A lysine on a helix of the target, cytochrome c from Sulfurovum, lay at the center of the binding site, surrounded by other basic side chains. An 80-residue minibinder was modelled against this positively charged patch.

Target sequence: MKKTTLLLALTIFGTMVTPTVTMANEKKGHRLYKKKMQRKCKMAGSLFARKHTQDEWEKLKETKAFRAEAQKICPAMDFSKFSDKQWNDLYDFSYIYGIGGKVPNGCDPK

Starting binder: DYLRDYIDALRGDVAEGDLDRPELVEDYDYVRPLAASSDDADLRAEARRYARELKRLAGMSDAELVATRREAIRFQERNQ

Predicted structure:
């Protein structure tokens, strides 16, 4: 379930934003970062995601190193309560906004 | 600052029906003291409103949360 990088699947048809899961994974991950991590990491989510290219984030996931890397980027964060869903949401956010990916909207860059 | 960013994120969660109970409880515990400490009166008032809503949502059963999520989605569809 990871080809959510196709923003076309996230396009708005008036009544077509109905699987919030598809639109929400990277957006949910961004909101999760803002709520739980931004204060602890003292770093905007865009900066967190730009620590790696999309290919590097994908390799970290494939090698099961993503969670350790997130802790390395943000030593102050306590991830002990993150569910698997939250980890997947954070990954989707990191991947979509990684170097070479989507650029954050300037109106709300955090 | 972090409070404004947090409230914006909560708005997105509610609007999209992203309503997980463990997260709602954590959101409430986070927002309540921030609402008391902000120098921005409008943000304090907004944060207090969201804290009340978060407390209500966190008290629902799982079936009620699913139904509330569906209502949020239908509301968005009707207001487009």
């Amino acid at each position: 379930m990871k080809k959510t990088t196709l923003l076309l699947a996230l396009t708005i048809f008036g009544t077509m934003v109905t699987p919030t899961v598809t639109m929400a994974n990277e957006k949910k991950g961004h909101r999760l970062y803002k709520k739980k991590m931004q204060r602890k990491c003292k770093m905007a989510g865009s900066l967190f995601a730009r620590k790696h290219t999309q290919d590097e984030w994908e390799k970290l996931k494939e090698t099961k190193a993503f969670r350790a890397e997130a802790q390395k980027i943000c030593p102050a964060m306590d991830f002990s309560k993150f569910s698997d869903k939250q980890w997947n949401d954070l990954y989707d956010f990191s991947y979509i906004y990684g170097i070479g990916g989507k650029v954050p909207n300037g109106c709300d860059p955090k | 600052d972090y409070l404004r960013d947090y409230i914006d994120a909560l708005r997105g969660d509610v609007a999209e029906g992203d309503l997980d109970r463990p997260e709602l409880v954590e959101d409430y515990d986070y927002v309540r003291p921030l609402a008391a400490s902000s120098d921005d009166a409008d943000l304090r008032a907004e944060a207090r409103r969201y804290a009340r809503e978060l407390k209500r949502l966190a008290g629902m059963s799982d079936a009620e949360l699913v139904a509330t999520r569906r209502e949020a989605i239908r509301f968005q569809e009707r207001n487009q």

Every structure and binding outcome described here came from prediction rather than measurement.

That lysine, target Lys35, lay against binder residues Tyr6, Ala9 and Leu10 of helix 1 and formed salt bridges with Asp13 of the same helix and Asp27 of helix 2. Around it, acidic binder side chains paired with target Lys28, Arg31 and Lys36, while binder Tyr2 and Tyr30 rested against target Arg39. Each mutation was made in the binder and judged against the parent sequence, meaning the best design up to that point.

## Variant 1: Asp20Gln

With Asp20Gln, binding was expected to decrease relative to the parent sequence. Neither side chain held a contact with the target from this loop position. The binder nevertheless shifted, its Asp18 gaining a salt bridge to target Lys28 and its Asp5 losing one to target Lys110, which suggested an indirect effect.

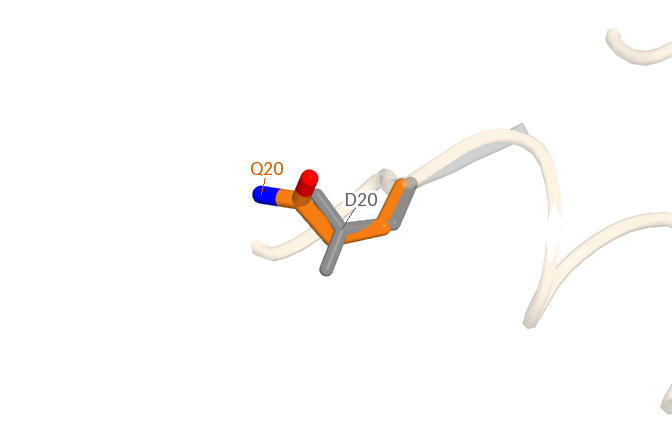
Asp20Gln is shown with the old binder laid onto the new pose, the old side chain gray and the new orange; target residues, otherwise blue, are too distant to appear. Throughout, dashed lines are the polar contacts of just the one model drawn; the text counts only contacts that most of the models share.

## Variant 2: Asp1Ser

The Asp1Ser variant was predicted to be a worse binder than the parent sequence. The binder's N-terminal aspartate had grazed target Lys110, whereas serine made no lasting contact. Removing the negative charge may have cost a weak attraction.

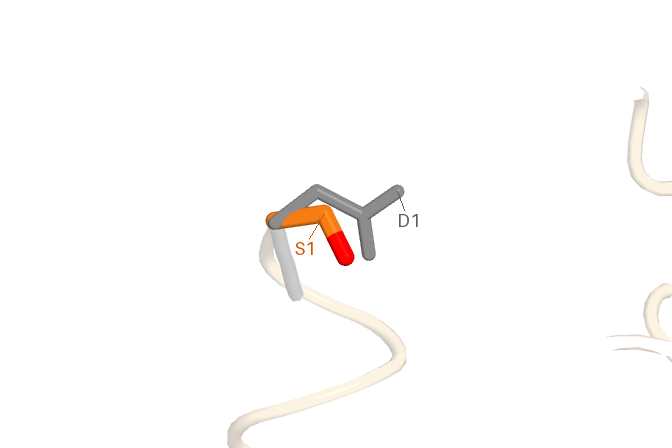
Asp1Ser is shown with no target residue close enough to draw.

## Variant 3: Leu57Ala

The Leu57Ala variant's modelled engagement with the target faded. Position 57, in helix 3, stayed off the interface, yet the pose moved. Contacts did not explain the loss, although a smaller side chain might have loosened the binder's own packing.

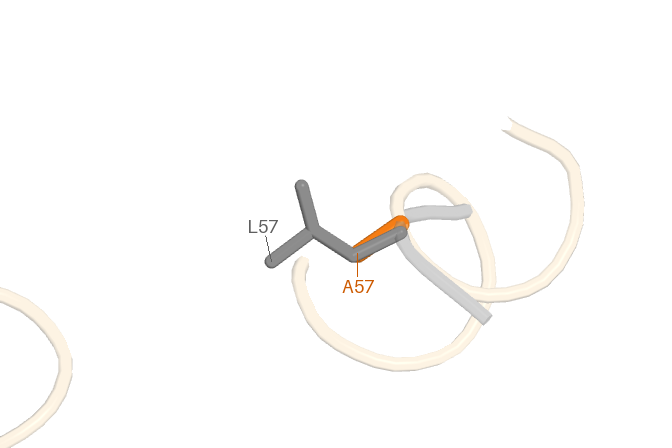
Leu57Ala is shown without any nearby target residue.

## Variant 4: Asp18Tyr

Once Asp18Tyr was introduced, binding was expected to fall sharply. The loop aspartate had lain against target Lys28 and formed a salt bridge with Arg31; with tyrosine, the binder could not be placed reliably. A bulky neutral ring was probably a poor substitute for a carboxylate beside these basic residues.

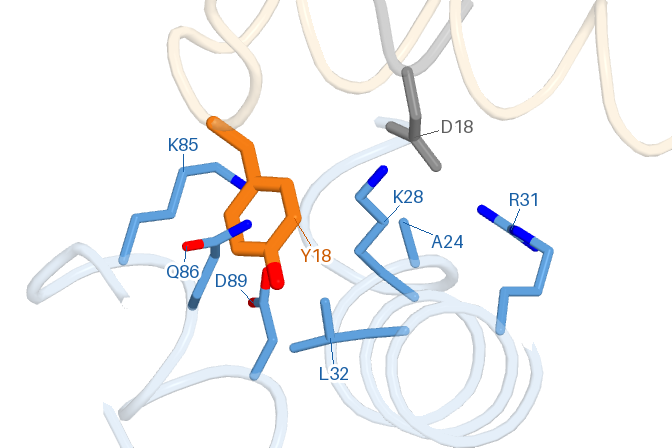
Asp18Tyr is overlaid on the earlier pose, among target residues including Lys28, Arg31 and Gln86.

## Variant 5: Asp27Tyr

Asp27Tyr gave a far worse predicted binder than the parent sequence. From helix 2, the aspartate had paired with target Lys35 and Lys36, and the variant yielded no dependable pose. Tyrosine cannot form salt bridges, so lost charge pairing at the center of the site was a plausible cause, perhaps compounded by bulk.

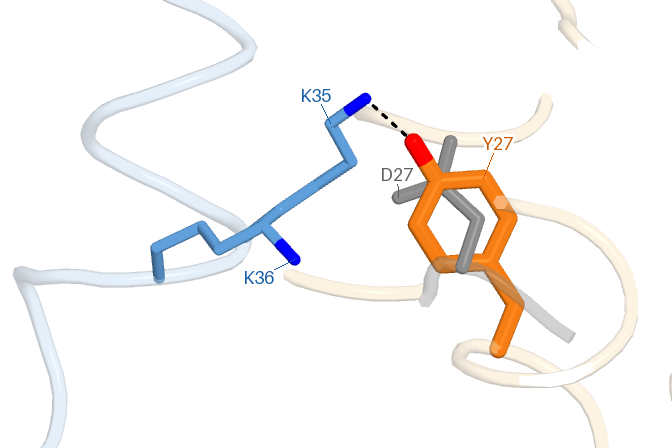
Asp27Tyr is shown with target Lys35 and Lys36.

## Variant 6: Asp5Arg

Engagement was predicted to weaken with Asp5Arg. The helix 1 aspartate had made a hydrogen bond to target Gln38 and a salt bridge to Lys110, but arginine only brushed them. Binder Tyr2 also lost its packing against Gln38, while gaining a hydrogen bond to the target's backbone at Lys35. A positive charge probably suited these basic surroundings poorly.

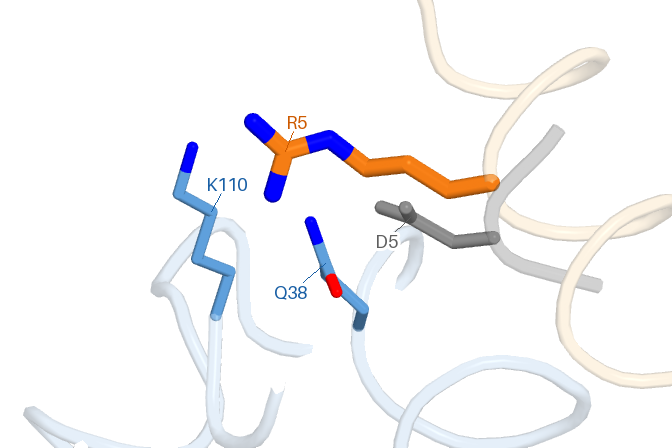
Asp5Arg is shown with target Gln38 and Lys110.

## Variant 7: Ala9Glu

With Ala9Glu, expected binding dropped far below that of the parent sequence. Alanine's methyl group had nestled among target Arg31, Lys34 and Lys35, and the glutamate variant had no trustworthy placement. Although an acid would seem to complement those neighbors, there was probably too little room for it.

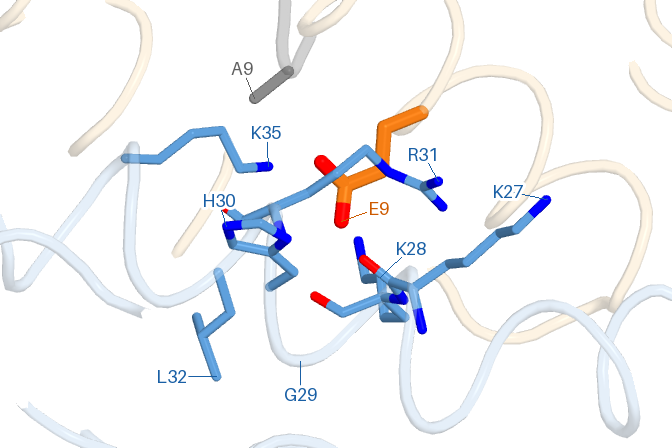
Ala9Glu is overlaid on the earlier pose, beside target residues including Lys28, Arg31 and Lys35.

## Variant 8: Ser37Lys

The Ser37Lys variant was predicted to be a better binder than the parent sequence. Neither residue at this helix 2 position made a stable target contact. The pose shifted, however, and binder Glu23 gained a salt bridge to target Lys36 and a hydrogen bond to Gln86, which may account for the improvement. The variant became the new parent sequence.

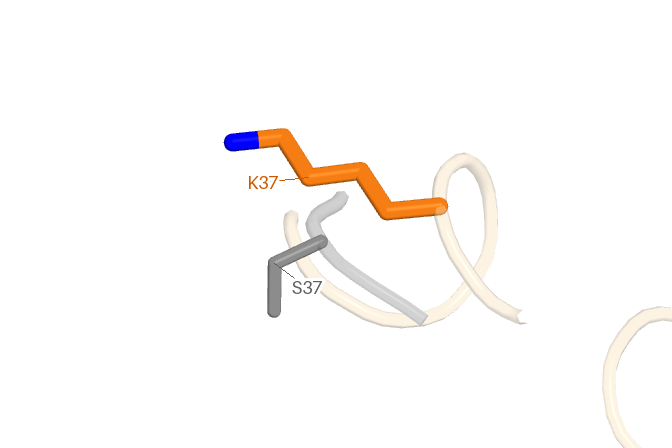
Ser37Lys is shown with no target residue in range.

## Variant 9: Tyr6Phe

Modelled engagement declined with Tyr6Phe. Both rings lay against target Lys35, but the binder moved and its Glu23 lost the salt bridge to target Lys36. Since the mutation removed only a hydroxyl, that polar group may have helped set the binder's orientation.

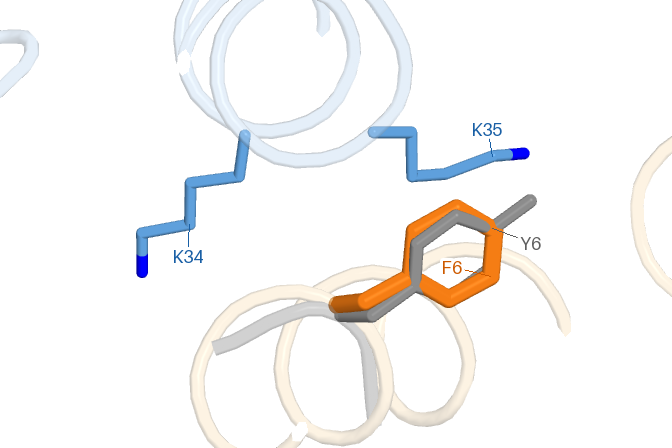
Tyr6Phe is shown with target Lys34 and Lys35.

## Variant 10: Lys55Arg

After Lys55Arg, binding was expected to decrease. The mutation preserved the charge at a helix 3 position that had no persistent target contact before or after. Even so, the pose changed and the salt bridge between binder Glu23 and target Lys36 disappeared, a possible source of the loss.

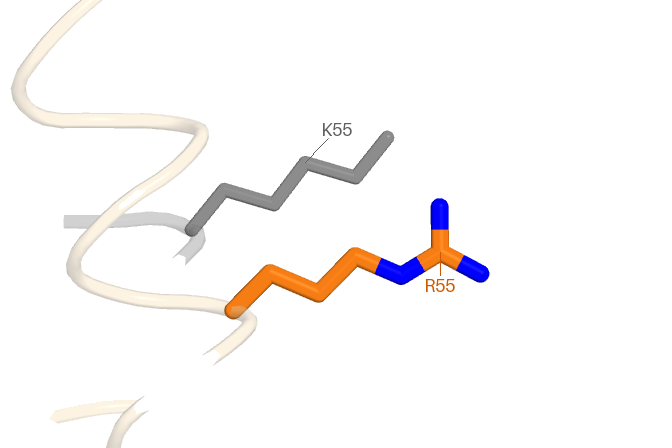
Lys55Arg is shown with no target residue nearby.

## Variant 11: Leu43Val

Leu43Val produced a much worse binder in the prediction. Neither side chain engaged the target from helix 3, so contacts offered no explanation, though the pose shifted. Valine is shorter and less favorable in helices than leucine, and may have disturbed the fold supporting the interface.

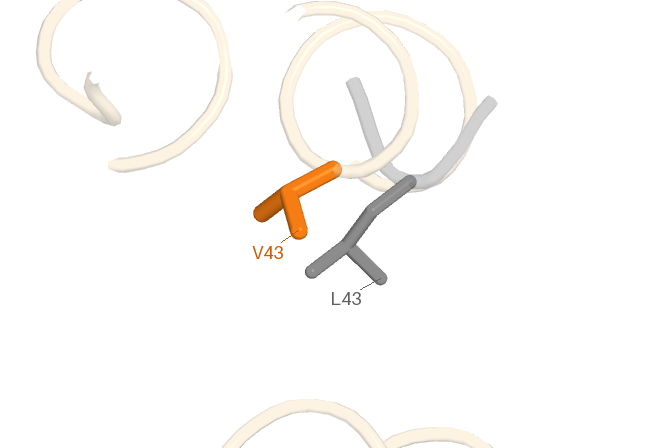
Leu43Val is shown with the old binder laid onto the new pose and no target residue in range.

## Variant 12: Tyr6Glu

The Tyr6Glu variant's predicted engagement fell steeply. Tyrosine had rested against target Lys35, whereas glutamate left the binder without a reliable pose. The position apparently depended more on a ring lying along the lysine's hydrocarbon chain than on an opposite charge.

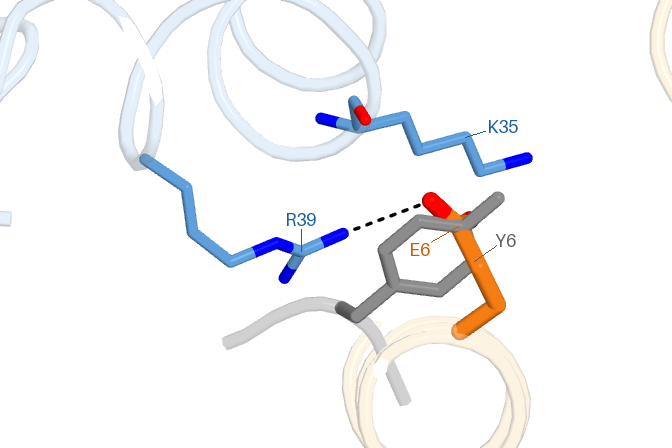
Tyr6Glu is shown with target Lys35 and Arg39.

## Variant 13: Tyr6His

With Tyr6His, binding was expected to increase relative to the parent sequence. Histidine kept the packing against target Lys35, while the pose shifted and binder Tyr30 lost a hydrogen bond to target Arg39. These contacts did not explain the gain, but comparison with phenylalanine and glutamate suggested a preference for a ring with polar character. The mutation was carried forward alongside Ser37Lys.

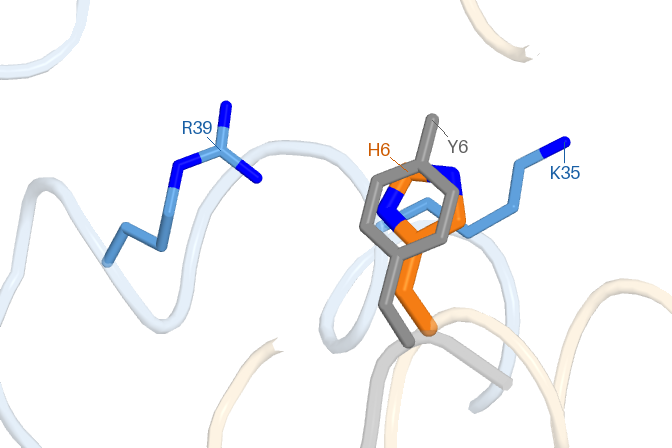
Tyr6His is shown with target Lys35 and Arg39.

## Variant 14: His6Met

The His6Met variant was computed to be a far worse binder than its histidine parent. Methionine still lay against target Lys35, and in the altered pose binder Asp27 even gained a salt bridge to target Lys36. The contacts left the loss unexplained; a flexible chain may have positioned the binder less well than a rigid, polar ring.

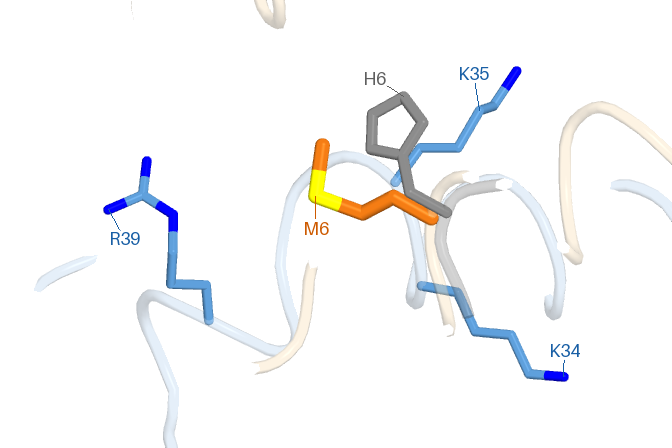
His6Met is shown with target Lys34, Lys35 and Arg39.

## Variant 15: Gly12Ala

Engagement was predicted to weaken greatly with Gly12Ala. Both residues only skimmed target Arg31 from helix 1, but the binder moved, and its Glu23 lost the salt bridge to target Lys36 and the hydrogen bond to Gln86. The added methyl group may have been enough to displace the helices.

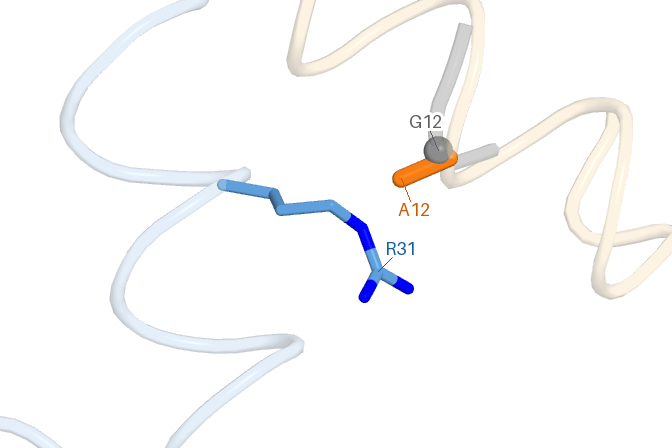
Gly12Ala is shown with target Arg31.

## Variant 16: Glu23Ser

Once Glu23Ser was made, binding was expected to decline. Glutamate had reached from helix 2 to form a salt bridge with target Lys36 and a hydrogen bond with Gln86. The short, neutral serine scarcely reached either, supporting the inference that these interactions contributed to predicted binding.

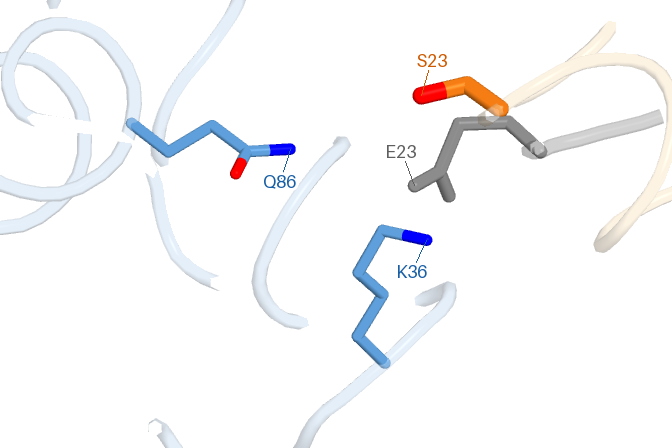
Glu23Ser is shown with target Lys36 and Gln86.

## Variant 17: Asp27Pro

Asp27Pro gave a much poorer predicted binder than the parent sequence. Aspartate had lain against target Lys35 and paired with its charge; with proline, no credible pose emerged. Proline could have distorted helix 2, but the similar result with tyrosine pointed to the missing carboxylate as a shared cause.

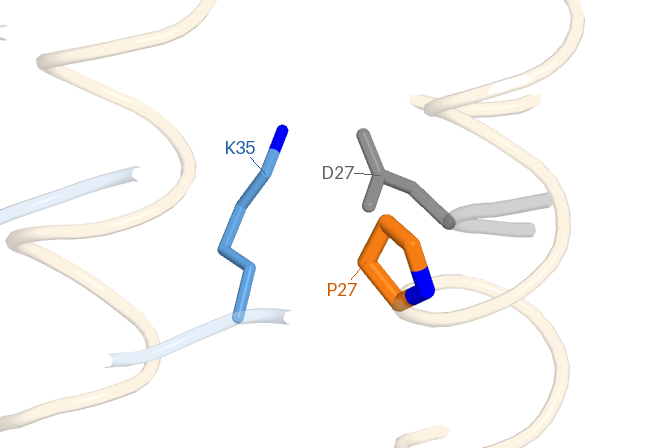
Asp27Pro is overlaid on the earlier pose, beside target Lys35.

## Variant 18: Leu10Asn

The Leu10Asn variant's modelled engagement dropped sharply. Asparagine, like leucine, sat against target Lys35, so no lost contact explained the result. A polar amide probably gave poorer hydrophobic cover to the lysine's carbon chain and may also have destabilized helix 1.

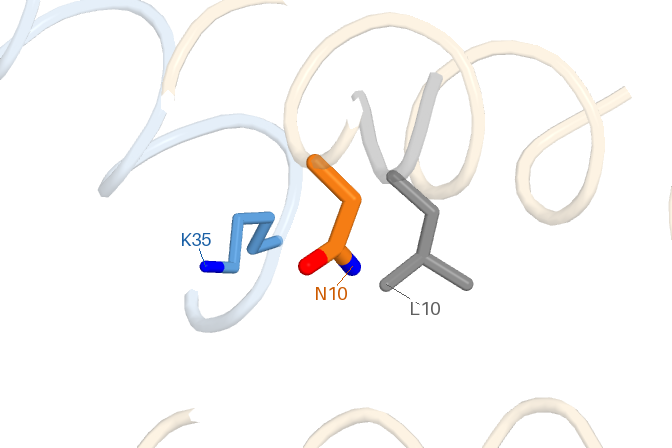
Leu10Asn is shown with target Lys35.

## The resulting design

The best design was Tyr6His + Ser37Lys. Its interface was modelled with confidence, and it was predicted to bind far better than the starting sequence.

Final binder: DYLRDHIDALRGDVAEGDLDRPELVEDYDYVRPLAAKSDDADLRAEARRYARELKRLAGMSDAELVATRREAIRFQERNQ

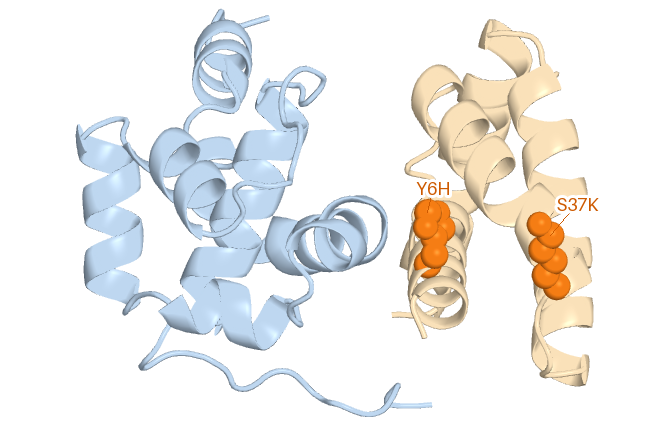
The whole final complex is shown with the target pale blue, the binder pale orange and the side chains changed by Tyr6His + Ser37Lys as orange spheres.

The predictions favored a binder that enclosed target Lys35 with both packing and complementary charge. On the binder, this meant a polar ring at position 6, histidine being the best tried, a small alanine at 9, a hydrophobic leucine at 10 and an aspartate at 27. Farther out, they favored acids at 5 and 23, reaching target Gln38 and target Lys36 and Gln86, respectively. Binder Asp13, Glu16 and Glu26 supplied further salt bridges, and Tyr2 and Tyr30 rested against target Arg39, although none of these was tested by mutation.

The predictions disfavored replacing the binder's acids at 1, 5, 18, 20, 23 or 27, but also placing glutamate at the packing positions 6 and 9, despite the target's positive charge. Positions with little or no target contact mattered too, apparently through fold or pose: lysine was preferred to serine at 37, while enlarging Gly12, shortening Leu43 or Leu57, and exchanging Lys55 for arginine all reduced predicted binding.